# Designing a minibinder against a Caeruleovirus phage protein

How can a small protein grip the edge of a β-sheet? Exposed backbone needs hydrogen-bond partners, while the nonpolar side chains beside it need cover that leaves nearby charges satisfied. That is the problem posed by this site on a phage protein from Caeruleovirus. All structures and binding outcomes here come from a model's predictions, and none from experiment.

The target sequence: MKINLPTEKKVNNYQIGDVVVLATTGSAYFIFKNPATKEYSLLKEDMQTYATGRHASLEALVLEMERLSGNVTHYPKKDYTLNVVRKEVN

The starting binder, 63 residues long: ESEEEEEEEASNYTLTLSPGGSTKEQIKQLKKMKKIFGKKNENFLGLFNALVEDFSEEELKEL

Folding the sequences together gives this model.
């Protein structure tokens, strides 16, 4: 799945469920908290795998994310709607 | 004999972001996400809970 909204915003507060795009990979991720382990990670777009290690706090995850990618595009869940769209091919 | 269930293939779908959106539209999309991505995917269920965290009790009943 690809999320292509190249809108630059100031980094304010990240929340679980937000989408971020890392400049280093060009890929979109969900800010994710595992409800069983209570650990934070970036969940890849396939919702199956993680892009980062596990972190004990959202703050720790954000610090790691920002250190890995100096330019993070942030799409807050409260300002955007995730739409389920059937893939089209030419 | 075992039971067989048909489900939509998640590989046929993608997610797109659009700015804003009414709560009713958001609920519609969340229902679709749950149907398509939610079966046998504990990661999606955790993400889904985060996405609906700020919904009222009435809105949650719609999901």
């Amino acid at each position: 799945m690809k999320i292509n909204l190249p809108t630059e915003k100031k980094v304010n507060n990240y929340q679980i469920g937000d989408v971020v795009v890392l400049a280093t990979t060009g890929s979109a991720y969900f800010i994710f908290k595992n409800p069983a382990t209570k650990e934070y990670s970036l969940l890849k777009e396939d919702m199956q795998t993680y892009a980062t290690g596990r972190h004990a706090s959202l703050e720790a995850l954000v610090l790691e994310m920002e250190r890995l990618s100096g330019n993070v595009t942030h799409y807050p869940k409260k300002d955007y709607t995730l739409n389920v769209v059937r893939k089209e091919v030419n | 004999e075992s039971e067989e269930e048909e489900e939509e293939e998640a590989s046929n779908y993608t997610l797109t972001l659009s700015p804003g959106g009414s709560t009713k539209e958001q609920i519609k999309q969340l229902k679709k996400m749950k149907k398509i991505f939610g079966k046998k995917n504990e990661n999606f269920l955790g993400l889904f809970n985060a996405l609906v965290e700020d919904f009222s009790e009435e809105e949650l009943k719609e999901l």

The binder lays a strand along target residues T81 to V85. Its first helix covers the target's L82 and V84, and its second reaches F30, F32 and M47. Each round changes the running best, initially this design.

## 1. N12E and T14S

What follows from N12E in a binder loop and T14S in its strand? Predicted affinity holds about level, and the starting design stays. E12 adds a salt bridge to target R86, while both positions keep their backbone hydrogen bonds to target K87 and V85. That pairing may matter more than the added charge.

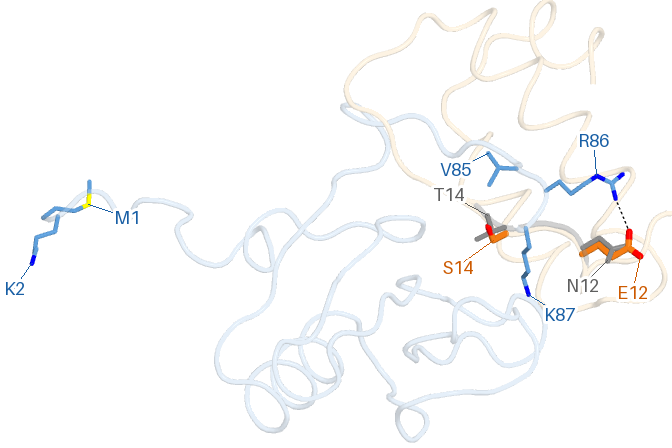
N12E and T14S near target V85, R86 and K87, with old side chains gray, new ones orange and target residues blue. Dashes in these pictures mark polar contacts in a single prediction; the text goes by what most predictions agree on, which may be fewer bonds.

## 2. Q26F and I36D

How does the first helix take Q26F and I36D? Computed binding goes down sharply. Position 26 leaves target T81 for K77 and L82, and position 36 loses its faint contact with target V84. An aspartate beside nonpolar surface could be costly, as could accommodating the ring.

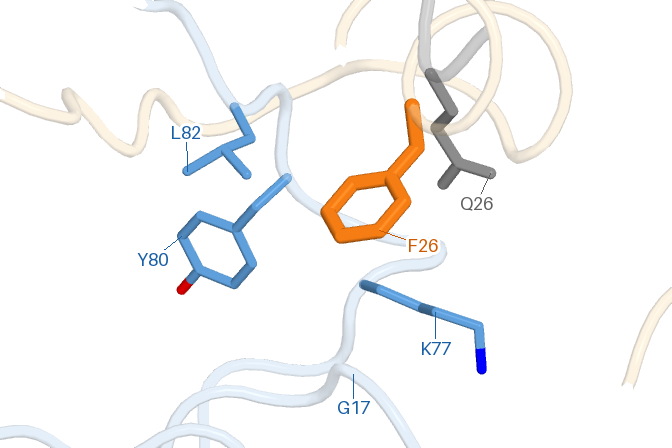
Q26F near target K77 and L82, with the old binder overlaid on the new pose.

## 3. G20K and F37Y

What about G20K, just past the strand, with F37Y in the first helix? The pair is predicted to stabilize the complex and joins the running best. K20 keeps the backbone pairing with target D79, rests against that acidic residue and bonds to the backbone of target K78. Y37 retains target M47 but leaves V84, while binder T14 and L15 gain hydrogen bonds to target E45. Either change could be responsible.

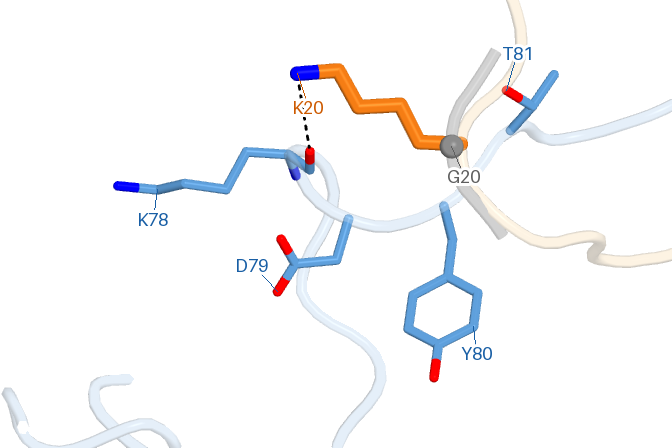
G20K beside target K78, D79, Y80 and T81.

## 4. Q26Y and Y37F

Suppose the first helix takes Q26Y and the reversal Y37F? Predicted affinity falls. Y26 lies against target T81 and L82, and F37 regains target V84, but the strand's bonds to target E45 disappear. The extra packing may not repay the lost polar contacts.

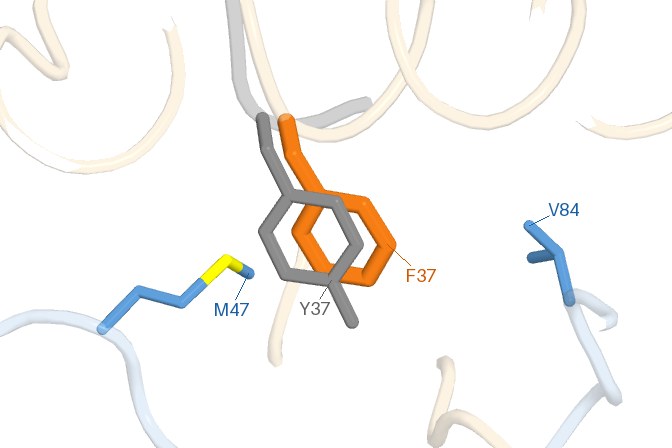
Y37F beside target M47 and V84.

## 5. E1S and S56T

What do the loop changes E1S and S56T do? They are expected to enhance affinity, and both are carried forward. Neither position has a steady contact with the target before or after, so the contacts do not explain this gain.

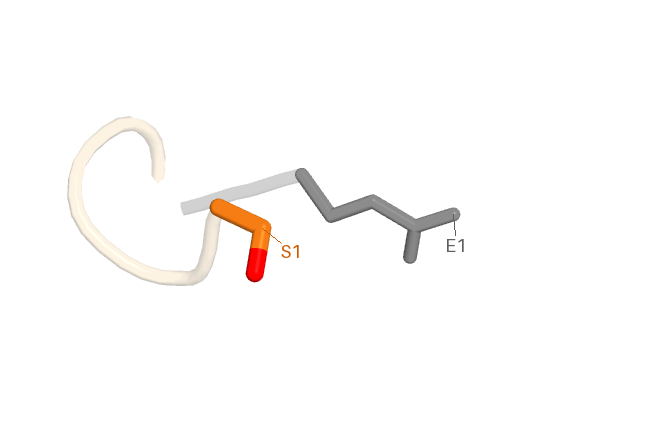
E1S with the old binder overlaid on the new pose and no target residue near enough to draw.

## 6. L47M and L51K

How does the second helix respond to L47M and L51K? Predicted affinity falls steeply. The binder's new methionine still meets target F30, F32 and M47. K51, however, abandons target G17 and L82, and binder E53 loses its salt bridge to target K77. Putting a charge in leucine's nonpolar seat is the likelier cause.

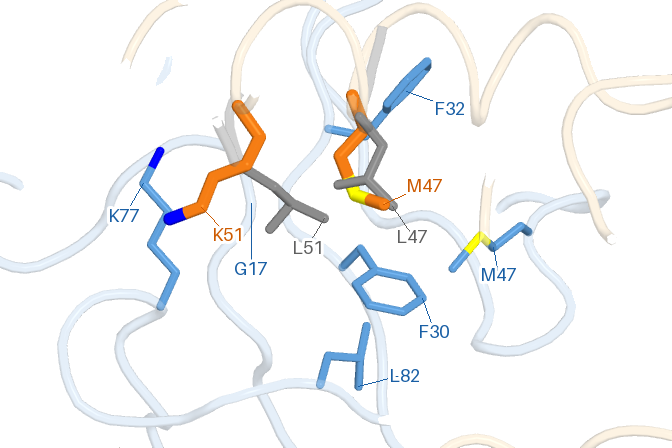
L47M and L51K among target G17, F30, F32, M47, K77 and L82.

## 7. K20D and F44V

And K20D in the loop, with F44V in the second helix? These are predicted to destabilize the complex greatly. D20 gives up the bonds to target K78 and D79 for one to T81, perhaps because the two aspartates repel. V44 still reaches target M47, though a smaller side chain presumably covers it less well.

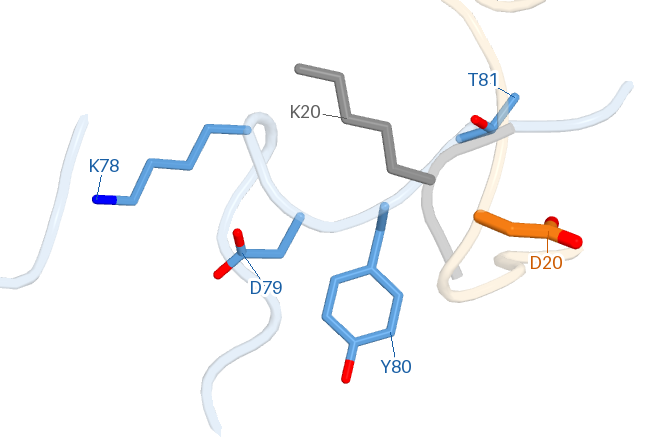
K20D beside target K78, D79 and T81.

## 8. S18R and P19I

What happens when the strand ends in S18R and P19I? Computed binding goes down. I19 settles against target Y80, but R18 only leans on target N83, where serine made a hydrogen bond. Binder K20 also loses its bond to target K78, so removing proline's constraint may disturb the adjoining loop.

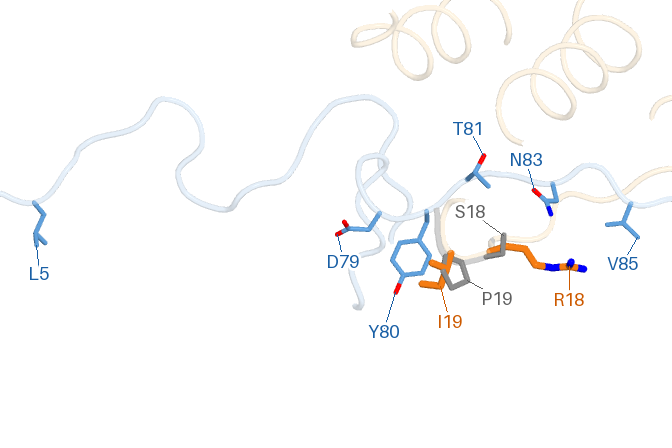
S18R and P19I along target Y80, T81 and N83.

## 9. K32E and G46R

Where does one change in each helix, K32E and G46R, lead? The combination is expected to reduce affinity. E32 stays against target V84. R46 reaches target F32 and P35, while binder L47 loses contact with F32, suggesting that arginine displaces a useful nonpolar contact. The charge reversal may also contribute.

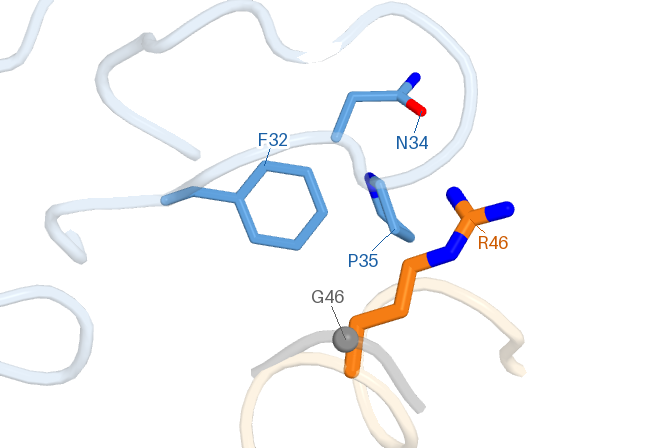
G46R near target F32, N34 and P35.

## 10. K32R and I36M

What of K32R and I36M, a turn apart on the first helix? Predicted affinity rises, making this the running best. R32 bonds to the backbone of target V84, and flexible M36 rests on that valine, which isoleucine only grazed. Binder Y37 also gains a bond to the backbone of target E45. A closer fit around V84 is a plausible reason, although binder M33 lets go of it.

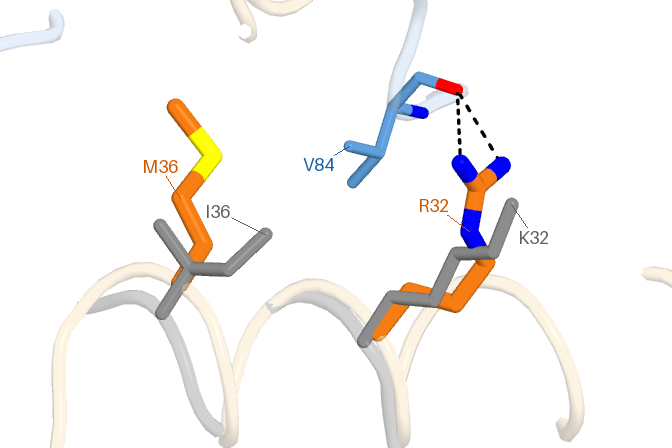
K32R and I36M around target V84.

## 11. A50F and L51N

How do A50F and L51N fare in the second helix? Computed binding drops a long way. F50 still touches target I16 but loses the backbone hydrogen bond to target K77, and N51 withdraws from target G17 and L82. As in round 6, a polar residue seems a poor substitute for L51, though neither round tests it alone.

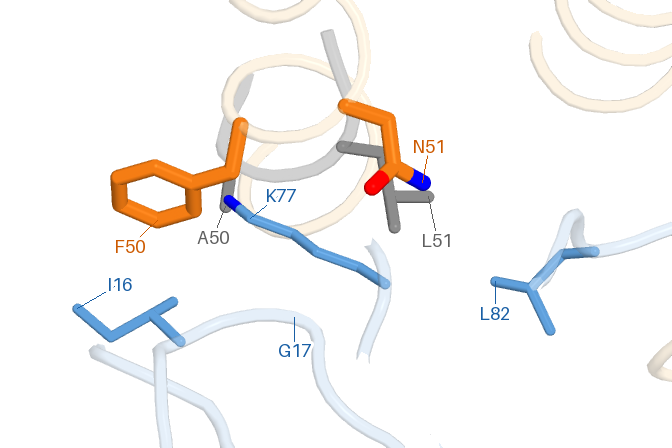
A50F and L51N near target I16, G17, K77 and L82.

## 12. P19D and N41I

What if the strand takes P19D and a loop takes N41I? Together they are predicted to destabilize the complex. D19 remains at the fringe of the interface, and I41 gains contact with target M47 and Q48, so the contacts offer no clear explanation. Losing proline's rigidity would fit both this round and round 8.

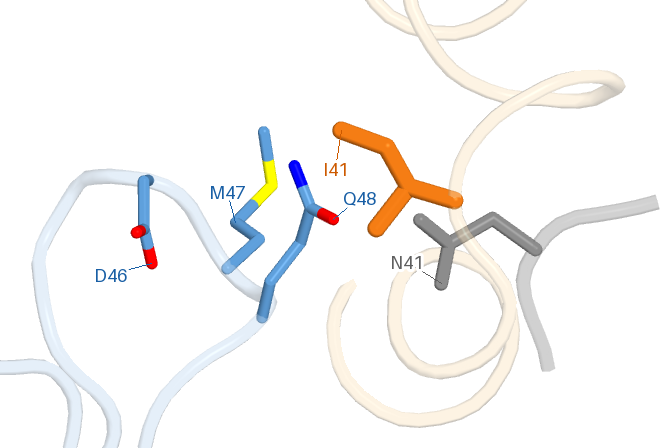
N41I beside target D46, M47 and Q48.

## 13. Q29R and L47F

What comes of larger side chains in both helices, Q29R and L47F? Predicted affinity falls markedly. F47 extends its reach to target G17 and L82, but R29 loses glutamine's contact with L82 and its bond to the backbone of target V84. That bond may be important, or the ring may crowd the interface.

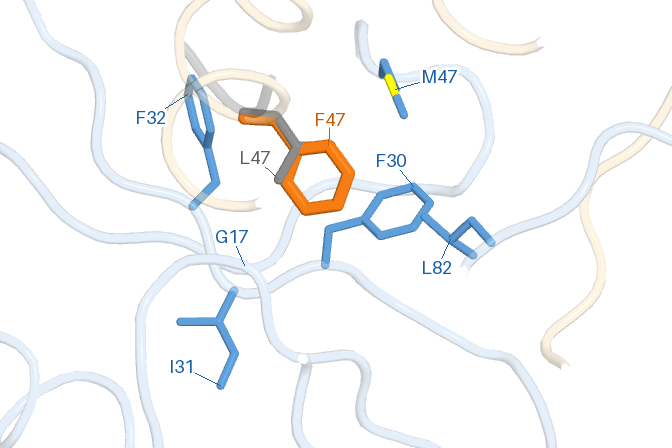
L47F among target G17, F30, F32, M47 and L82.

## 14. E4Q and R32L

What about E4Q near the binder's start and R32L in the first helix? Computed binding is essentially unchanged, and neither is kept. Position 4 stays clear of the target. L32 still rests on target V84 without arginine's hydrogen bond, which suggests that this bond is dispensable.

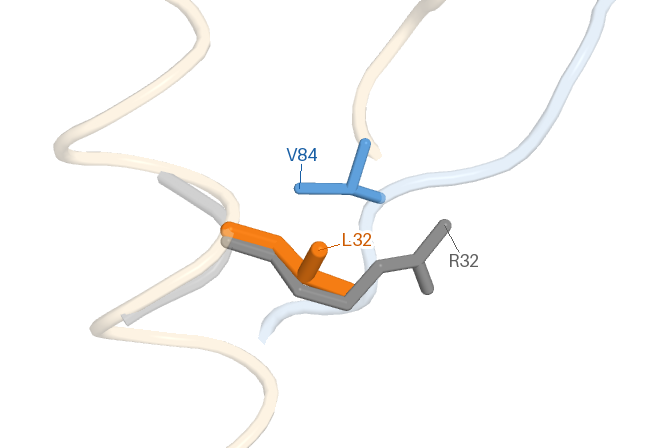
R32L beside target V84.

## 15. L17F and F44L

Suppose strand and second helix trade side chains, through L17F and F44L? The swap is expected to reduce affinity severely. F17 keeps target V19, Y80 and L82 but loses Y75, and the strand's bonds to target E45 vanish. L44 still meets target M47. The ring may shift the strand, or shrinking position 44 may be costly, as round 7 also hints.

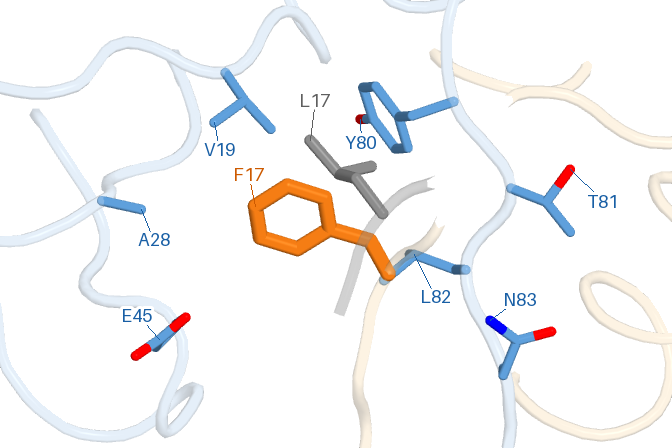
L17F among target V19, E45, Y80 and L82.

## 16. T14W and T16I

How does the strand take T14W and T16I? Predicted affinity falls. Backbone pairing with target V85 and N83 survives, but W14 lacks threonine's bond to target E45. A small hydroxyl-bearing side chain probably suits that carboxylate better.

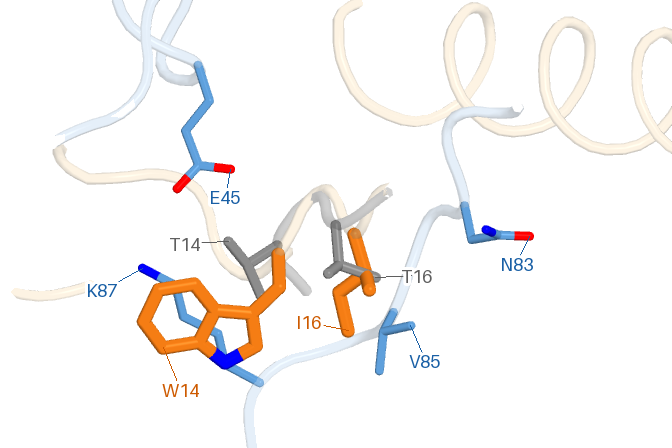
T14W and T16I near target E45, N83, V85 and K87.

## 17. T14F and Q29L

And T14F in the strand, with Q29L in the first helix? Computed binding goes down heavily. F14 cannot hydrogen-bond to target E45, and L29 loses both target L82 and the bond to V84's backbone. The loss exceeds that of round 16 and echoes round 13, pointing to Q29 without isolating it.

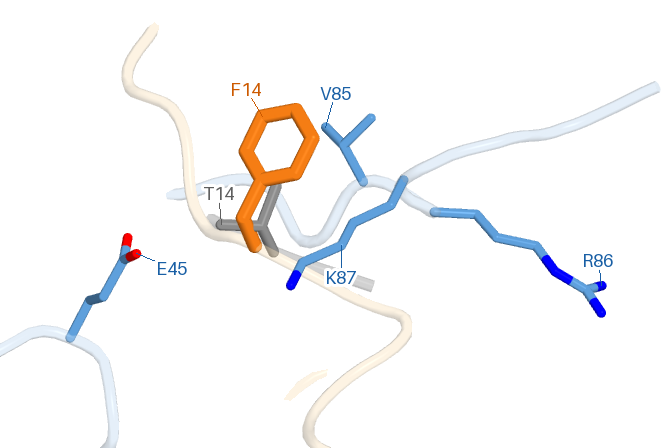
T14F near target E45, V85, R86 and K87.

## What this target wants from a binder

The best design overall comes from round 10. It carries E1S, G20K, K32R, I36M, F37Y and S56T, and its predicted affinity is far above that of the start.

Its sequence: SSEEEEEEEASNYTLTLSPKGSTKEQIKQLKRMKKMYGKKNENFLGLFNALVEDFTEEELKEL

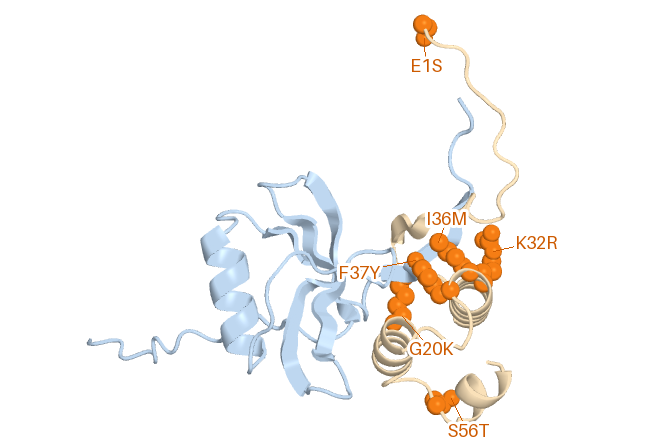
The final complex, with the target pale blue, the binder pale orange and side chains that differ from the start as orange spheres.

Because changes came in pairs, preferences at single positions remain inferences. The predictions favor a binder whose residues 12 to 20 pair with the target's exposed backbone. Along that stretch they favor small hydroxyl side chains at 14 and 18 for target E45 and N83, leucine at 17, proline at 19 and lysine at 20 beside target D79.

In the binder's helices, they favor glutamine at 29 and methionine at 36 for the backbone and side chain of target V84, with tyrosine at 37 and phenylalanine at 44 over target M47. Leucines at 47 and 51 cover the patch formed by target F30, F32, G17 and L82.

The predictions disfavor designs with polar residues at binder position 51, aspartate at 19, 20 or 36, aromatic rings at 14, 17 or 26, or a replacement for Q29. Added bulk is generally not expected to repay the loss of a well-placed hydrogen bond or nonpolar contact.